Designing a nanobody against Fusobacterium RelE

The target is the addiction module toxin RelE from Fusobacterium: MEIKLDKKADKILENLLSNSKNSIEYKLGLKISESILLLENEKNYLLDIKSIKANKNLYEIRIKSPLNYRIFYYDNNGKLYIVLDIIEKKTNKLPQKYFDDILKRIERNL

The starting nanobody, numbered sequentially like the target, is: EVQLVESGGRLVRTGGSLRLSCAASGFTSSIKRMGWFRQAPGKEREVVAAIFTNGDVTWHADFVKGRFTISRDNAKNTVYLQMNSLKPEDTAVYYCAAGKSFTIRSSYEYWGQGTQVTVSS

The predicted pose of the binder on its target:
């Protein structure tokens, strides 16, 4: 599967991986990197993936250890996945405006 | 500009070992991933292994898993491919590549000239 990271998601992952190797942030960066590699190699069945019902072709990868994080990605016609955002899940609900905003990032990745 | 120079390719016997090196020079600050590819005569180029330059996340293709290990020197922009238990089917030109993405299969922007590995029976 071809995968592209939006520049904001790319920067978040870069920042996590630039922490010391003993930090929780670095361990999270490794977990996120490994999750994206599994997705790229069509091993999705090893990931905790949920569809976002209000938004066609939008999915989340749920990471619960070492921190409670979400990787949001968009399925562009089954040919390209775009990783739109990487965020800590602090509440049970994200507002619809959040999803509308990250979906705008699709165009700059085409 | 980024320049990639491979070295270490040679003739080895089946069951032998070999270490390839790839030195990156120039404006390397944007490089997120380096990888090894190979191309045998009459075959398409295929990814062998990759490593993130910002950390120690590595990936190896299933056909080399357990035999090849990618690594990097943290003090230098150099990656290595340790090749063990070599087989005749590993005979190929091996290319180093560097990319600006955290993904393995996205386009790599920079390529070396290649180094020939030949594994004899």
């Amino acid at each position: 599967m071809e995968i592209k990271l939006d520049k904001k998601a790319d920067k978040i992952l870069e920042n996590l991986l630039s922490n010391s190797k003993n930090s929780i942030e670095y361990k999270l960066g490794l977990k996120i990197s490994e999750s994206i590699l599994l997705l790229e190699n069509e091993k999705n069945y090893l990931l905790d993936i949920k569809s976002i019902k209000a938004n066609k072709n939008l999915y989340e990868i749920r990471i619960k250890s070492p921190l409670n994080y979400r990787i949001f990605y968009y399925d562009n016609n089954g040919k390209l996945y775009i990783v739109l955002d990487i965020i800590e899940k602090k509440t049970n609900k994200l507002p619809q405006k959040y999803f509308d905003d990250i979906l705008k990032r699709i165009e700059r990745n085409l | 500009e980024v320049q990639l120079v491979e070295s270490g390719g040679r003739l080895v016997r089946t069951g032998g070992s070999l270490r390839l090196s790839c030195a990156a020079s120039g404006f390397t600050s944007s490089i997120k991933r380096m990888g090894w590819f190979r191309q045998a005569p009459g075959k398409e180029r295929e990814v062998v292994a990759a490593i993130f330059t910002n950390g120690d996340v590595t990936w190896h293709a299933d056909f080399v898993k357990g035999r090849f290990t990618i690594s990097r020197d943290n003090a230098k922009n150099t990656v290595y491919l340790q090749m063990n238990s070599l087989k005749p089917e590993d005979t190929a030109v091996y290319y180093c590549a560097a990319g600006k993405s955290f993904t393995i299969r996205s386009s790599y922007e920079y390529w070396g000239q290649g180094t020939q590995v030949t594994v004899s029976s």

All structures and binding effects here are a prediction model's presumably reasonable guesses, and none has been measured.

1. The starting nanobody is the first template, meaning the best design so far. Its Ile104, in CDR3, rests against target Leu37 and Glu40, with a backbone hydrogen bond to the latter. True or false: Ile104Thr is predicted to favor binding. Result: False; it strongly disfavors it, and the model finds no reliable placement. Threonine is probably too small and polar beside Leu37.

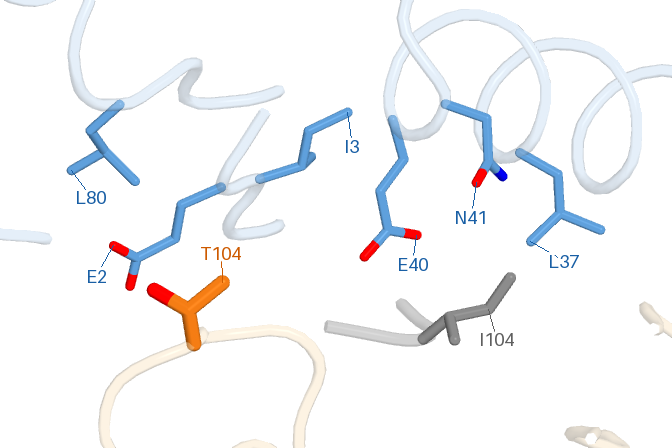
Ile104Thr overlaid on the template's pose near target Leu37 and Glu40, with the old side chain gray, the new orange and target residues blue. Dashes in these pictures mark polar contacts in a single prediction; the text counts only contacts that most of the models share.

2. Binder Ser101, in CDR3, has no steady target contact. Can Ser101Gln out-bind the template? Result: No, it is predicted to fall short. Glutamine only grazes target Lys4, and binder Lys32 gains a salt bridge to target Glu14. These contacts do not explain the decline.

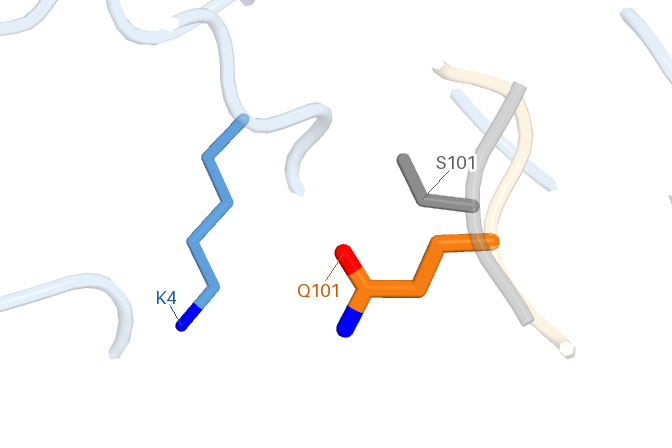
Ser101Gln beside target Lys4.

3. In CDR3, Phe102 lies against target Leu5, Asp10, Leu13, Glu14 and Leu17, while binder Ser107 has no steady partner. Does binding survive Phe102Tyr+Ser107Gly intact? Result: No, predicted binding weakens. Tyrosine's backbone bonds to Asp10, but it loses Leu5 and Leu17. Lost packing or a glycine-loosened loop may outweigh gains elsewhere.

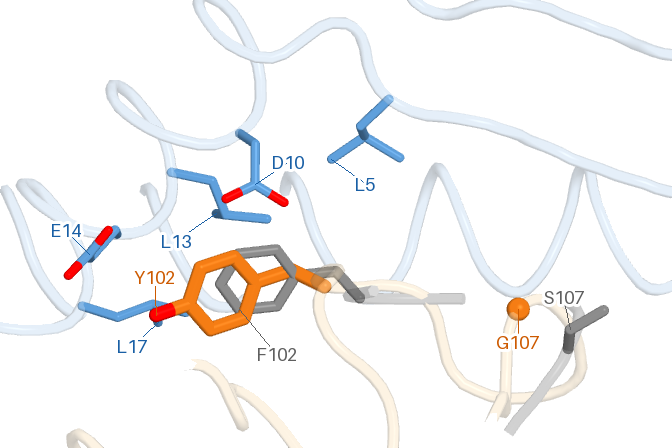
Phe102Tyr+Ser107Gly with target Leu5, Asp10, Leu13, Glu14 and Leu17.

4. Binder Phe52, in CDR2, makes no lasting contact, whereas Ile104 meets target Leu37 and Glu40. True or false: Phe52Leu+Ile104Ala would favor binding. Result: False; the prediction is far worse, with no dependable complex. Shortening residue 104 is a plausible cause, as in round 1, though either swap could contribute.

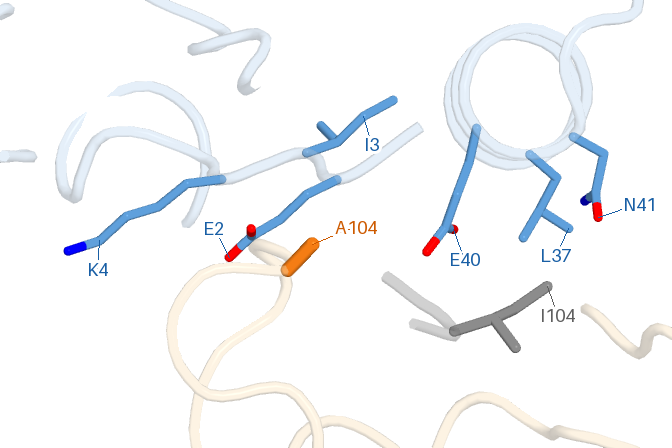
Ile104Ala overlaid on the template's pose near target Leu37 and Glu40.

5. Binder Phe102 reaches target Leu5, Leu13 and Leu17. Can Phe102Val out-bind the template? Result: No, its computed binding falls far short, and its placement is uncertain. Valine is hydrophobic but probably too short to span these leucines.

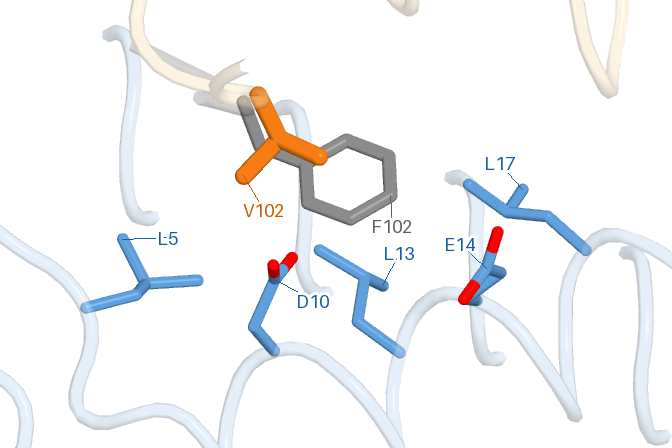
Phe102Val with target Leu5, Leu13 and Leu17.

6. In CDR2, Asp56 forms a salt bridge with target Lys21; in CDR3, Arg105 hydrogen-bonds to target Glu40 and Asn41. Does binding survive Asp56Leu+Arg105Ser? Result: No, it is predicted to weaken sharply, with no convincing arrangement. Leucine cannot keep the salt bridge and serine lacks arginine's reach, so either may be responsible.

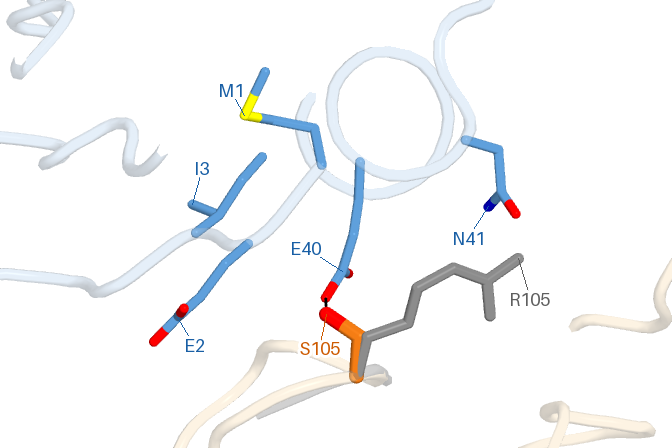
Arg105Ser with target Glu40 and Asn41.

7. The ring of binder Phe102 covers the target's leucine patch. True or false: Phe102Leu would favor binding. Result: False; modelled binding is much poorer, and the nanobody cannot be placed reliably. Hydrophobicity alone seems insufficient here, suggesting that the broad, flat ring matters.

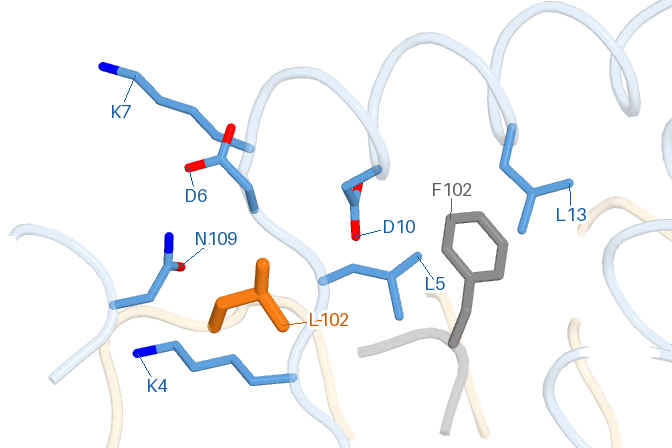
Phe102Leu overlaid on the template's pose near target Leu5, Asp10 and Leu13.

8. Binder Phe102 sits on that patch, and neighboring Thr103 touches target Ile3. Can Phe102His+Thr103Trp out-bind the template? Result: No, it is predicted to fall far behind, without a trustworthy pose. Histidine may be too polar for the leucines, or tryptophan too bulky for its slot.

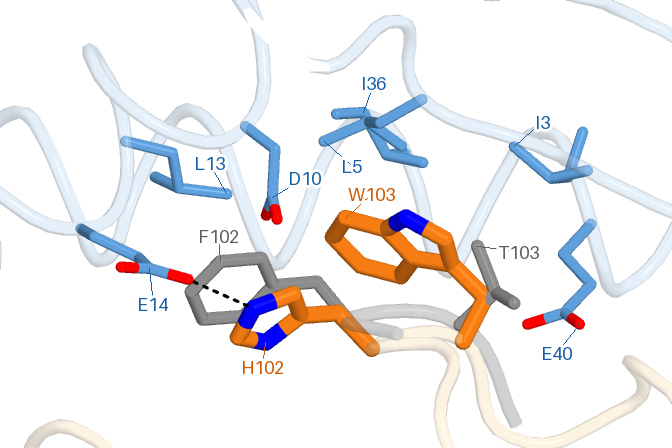
Phe102His+Thr103Trp with target Ile3, Leu5 and Leu13.

9. In the still unchanged template, Ser101 lacks a steady partner and Phe102 contacts the target's leucines, Asp10 and Glu14. Does binding survive Ser101Gln+Phe102Tyr? Result: Yes, and predicted binding improves greatly, making this the new template. Glutamine hydrogen-bonds to the backbone of target Ile3 and Leu5. Tyrosine lies against target Leu13 and Glu14, bonding to Glu14 and, through its backbone, to Asp10. Binder Asn54 also gains a bond to target Ser18. Since glutamine alone loses in round 2, tyrosine may seat the loop so that glutamine can reach the target strand.

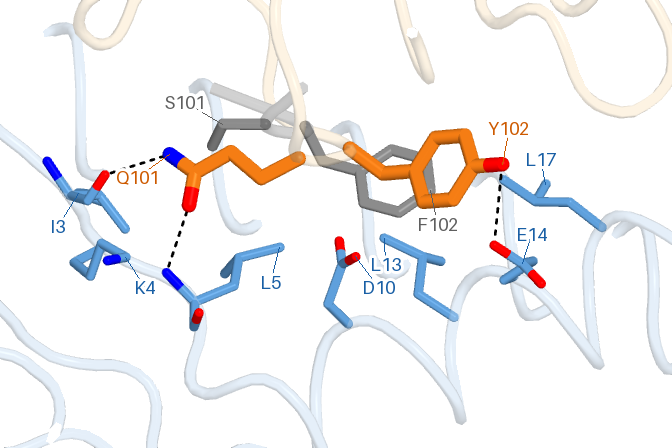
Ser101Gln+Phe102Tyr with target Ile3, Leu5, Asp10, Leu13 and Glu14.

10. Binder Val57, in CDR2, now nestles against target Leu17, Tyr26 and Leu30. True or false: Val57Phe would favor binding. Result: False; expected binding drops steeply. Phenylalanine keeps only Leu30, and binder Asn54 loses target Ser18. Although other CDR2 contacts appear, the ring probably fits this spot poorly.

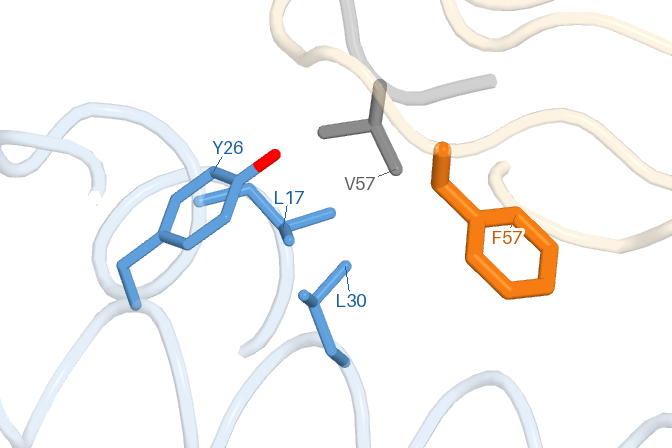
Val57Phe with target Leu17, Tyr26 and Leu30.

11. Binder Gln101 bonds to the backbone of target Ile3 and Leu5. Can Gln101Tyr out-bind the template? Result: No, it falls far short in the model, which settles on no clear pose. A rigid ring probably cannot reproduce the bonds of glutamine's slender amide, which is both donor and acceptor.

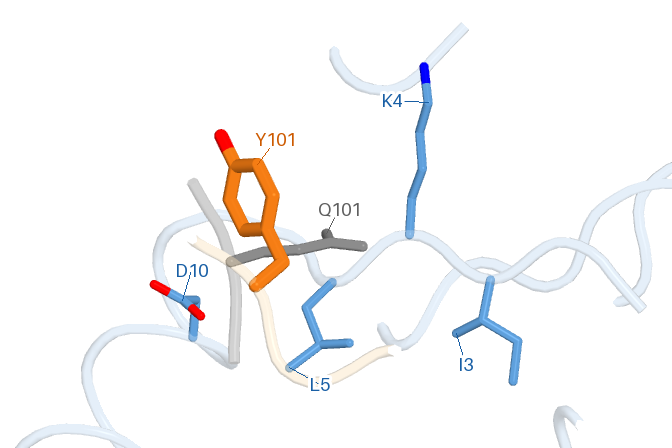
Gln101Tyr with target Ile3, Lys4 and Leu5.

12. Binder Asp56 now only brushes target Lys21, while binder Ser107 hydrogen-bonds to target Glu2 through backbone and side chain. Does binding survive Asp56Tyr+Ser107Tyr? Result: No, computed binding weakens greatly. Tyr56 leans on Lys21, and Tyr107 bonds to Glu2 while touching target Ile3, Lys4 and Leu80. Its backbone bond disappears, as do the binder's bonds from Asn54 to Ser18 and Gln101 to Ile3. Extra packing apparently fails to compensate.

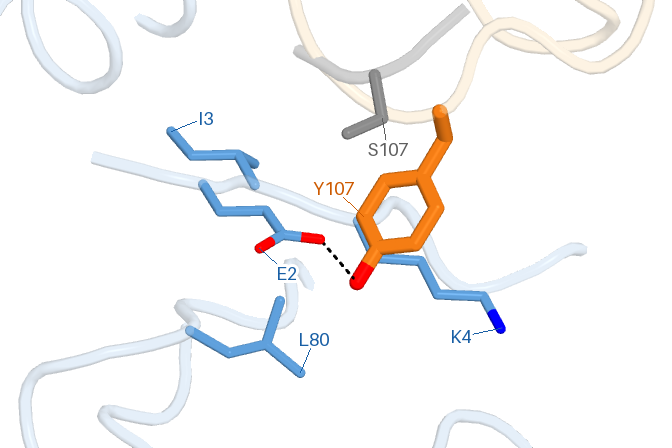
Ser107Tyr with target Glu2, Ile3, Lys4 and Leu80.

13. Binder Arg105 lies along target Glu40, making hydrogen bonds but no salt bridge. True or false: Arg105Leu would favor binding. Result: True; predicted binding improves, and the swap joins the template. Leucine keeps the backbone bond to Glu40 and fits against target Leu37, Glu40 and Asn41, while binder Asp56 regains its salt bridge to target Lys21. Nonpolar packing seems more useful at 105 than charge.

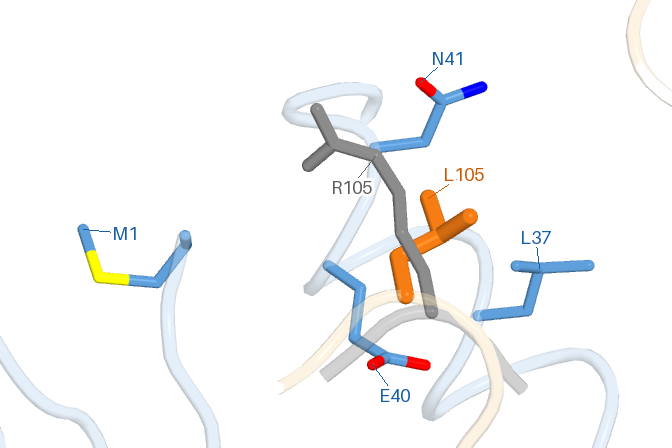
Arg105Leu with target Leu37, Glu40 and Asn41.

14. Binder Thr103 now rests on target Leu5. Can Thr103His out-bind the template? Result: No, it is expected to bind far less well. Histidine still touches Leu5, and binder Asp56 loses a backbone bond to target Tyr26. These small changes hardly explain so large a drop.

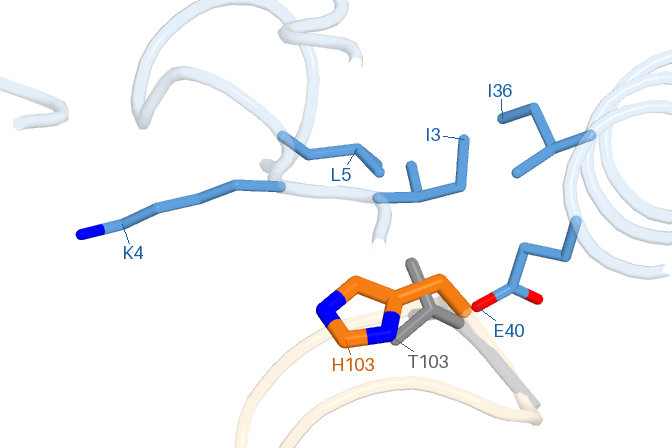
Thr103His with target Ile3, Leu5 and Ile36.

15. Binder Tyr102 covers target Leu13, Glu14 and Leu17, and binder Ser106 hydrogen-bonds to target Ile3 and Glu40. Does binding survive Tyr102Val+Ser106Arg? Result: No, modelled binding deteriorates sharply. The nanobody shifts, valine loses Leu17, and arginine keeps only the backbone bond to Glu40. Binder Lys32 also loses its salt bridge to target Asp10. Removing the ring and the bridging serine hydroxyl may both hurt.

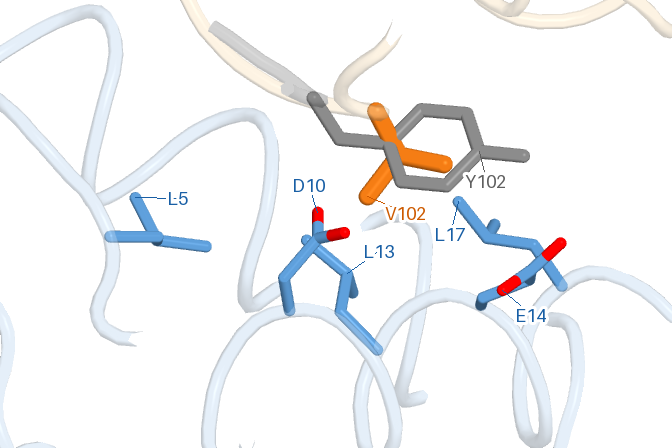
Tyr102Val with target Asp10, Leu13, Glu14 and Leu17.

16. Neither Gly99 nor Glu109, in CDR3, steadily touches the target. True or false: Gly99Asn+Glu109Asp would favor binding. Result: False; the prediction is much worse. Neither replacement gains a partner, and despite new contacts elsewhere, binder Asn54 loses target Glu14, Leu17 and Ser18. The effect is presumably indirect, through loop shape.

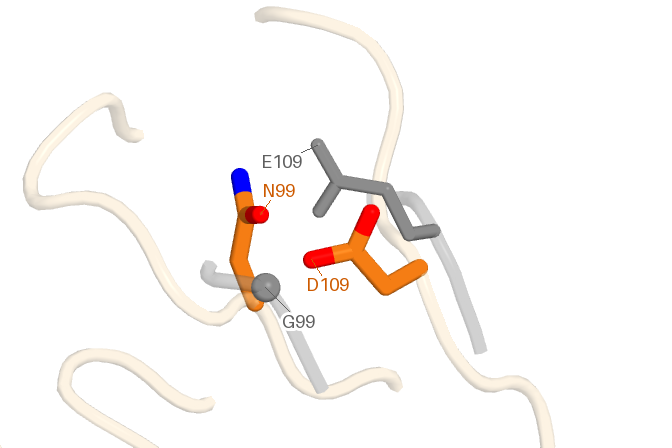
Gly99Asn+Glu109Asp, with no target residue near enough to draw.

17. Binder Ser107 holds target Glu2 by hydrogen bonds. Can Ser107Asn out-bind the template? Result: No, it is predicted to trail badly. Asparagine bonds to the backbone of target Ile3 instead, and binder Asn54 again loses its contacts. Serine's small hydroxyl probably suits the Glu2 carboxylate better.

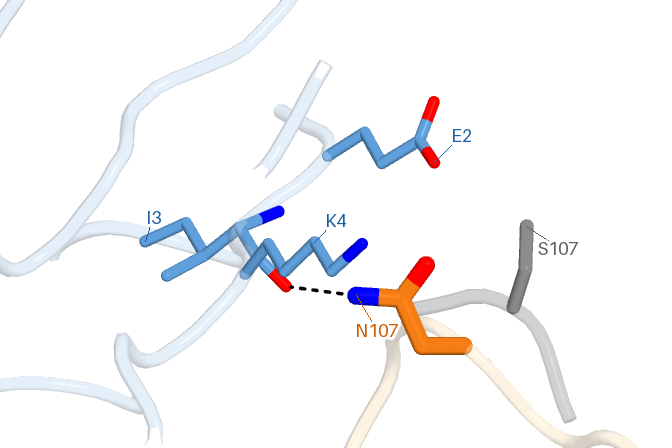
Ser107Asn with target Glu2, Ile3 and Lys4.

18. Binder Leu105 meets target Leu37, Glu40 and Asn41, while binder Ser107 bonds to target Glu2. Does binding survive Leu105Tyr+Ser107Leu? Result: No, predicted binding falls steeply, leaving no credible pose. Tyrosine may crowd its site, and leucine at 107 has no hydroxyl for Glu2; their effects cannot be separated.

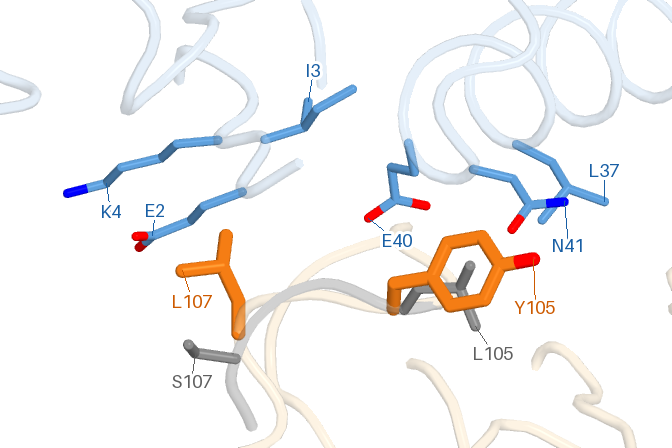
Leu105Tyr+Ser107Leu with target Glu2, Leu37, Glu40 and Asn41.

19. Binder Ser106 and Ser107 together bond to target Glu2, Ile3 and Glu40. True or false: Ser106Trp+Ser107His would favor binding. Result: False; the model strongly disfavors it. Tryptophan bonds to the backbone of target Met1 and histidine to that of Ile3. Both add packing, but the bonds to the glutamates vanish, probably a poor trade.

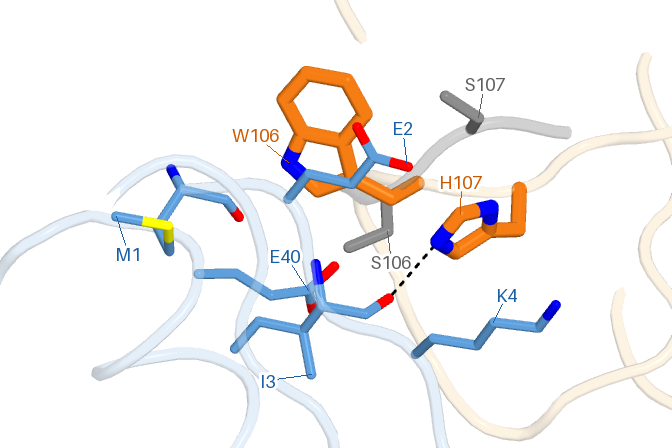
Ser106Trp+Ser107His with target Met1, Glu2, Ile3 and Glu40.

The best design is the round 13 template, Ser101Gln+Phe102Tyr+Arg105Leu, which has a confidently modelled interface and is predicted to bind far better than the start: EVQLVESGGRLVRTGGSLRLSCAASGFTSSIKRMGWFRQAPGKEREVVAAIFTNGDVTWHADFVKGRFTISRDNAKNTVYLQMNSLKPEDTAVYYCAAGKQYTILSSYEYWGQGTQVTVSS

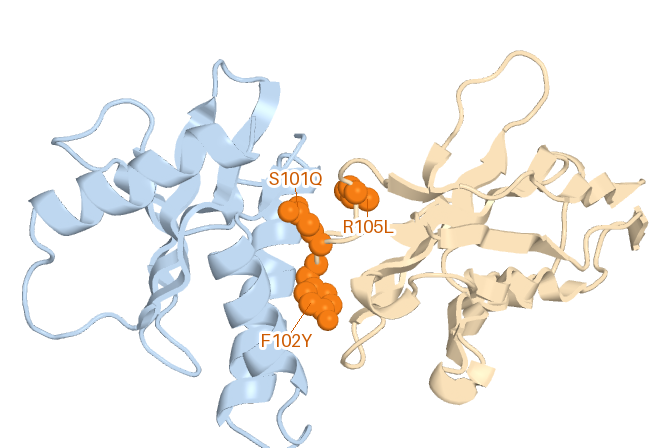
The final complex, with the target pale blue, the binder pale orange and side chains that differ from the start as orange spheres.

The predictions favor a CDR3 that hydrogen-bonds along the target's N-terminal stretch while covering its helical leucines. Glutamine at binder position 101 reaches the backbone of target Leu5, and helps only when paired with tyrosine at 102, which covers target Leu13, Glu14 and Leu17. Isoleucine at 104 and leucine at 105 suit the surface around target Leu37 while their backbones bond to Glu40. Small hydroxyl-bearing residues fare best at 103, 106 and 107, with the serines engaging target Glu40 and Glu2. Outside CDR3, binder Lys32 pairs with target Asp10 and Glu14, binder Asp56 with target Lys21, and binder Asn54 with target Ser18, while binder Phe52 and Trp59 add packing.

The predictions disfavor aliphatic replacements at 102, shorter side chains at 104, and rings at 57, 101 or 103. Variants that enlarge 106 or 107, or alter the noncontacting 99 and 109, also fare poorly, though mostly as paired swaps that leave the individual blame uncertain.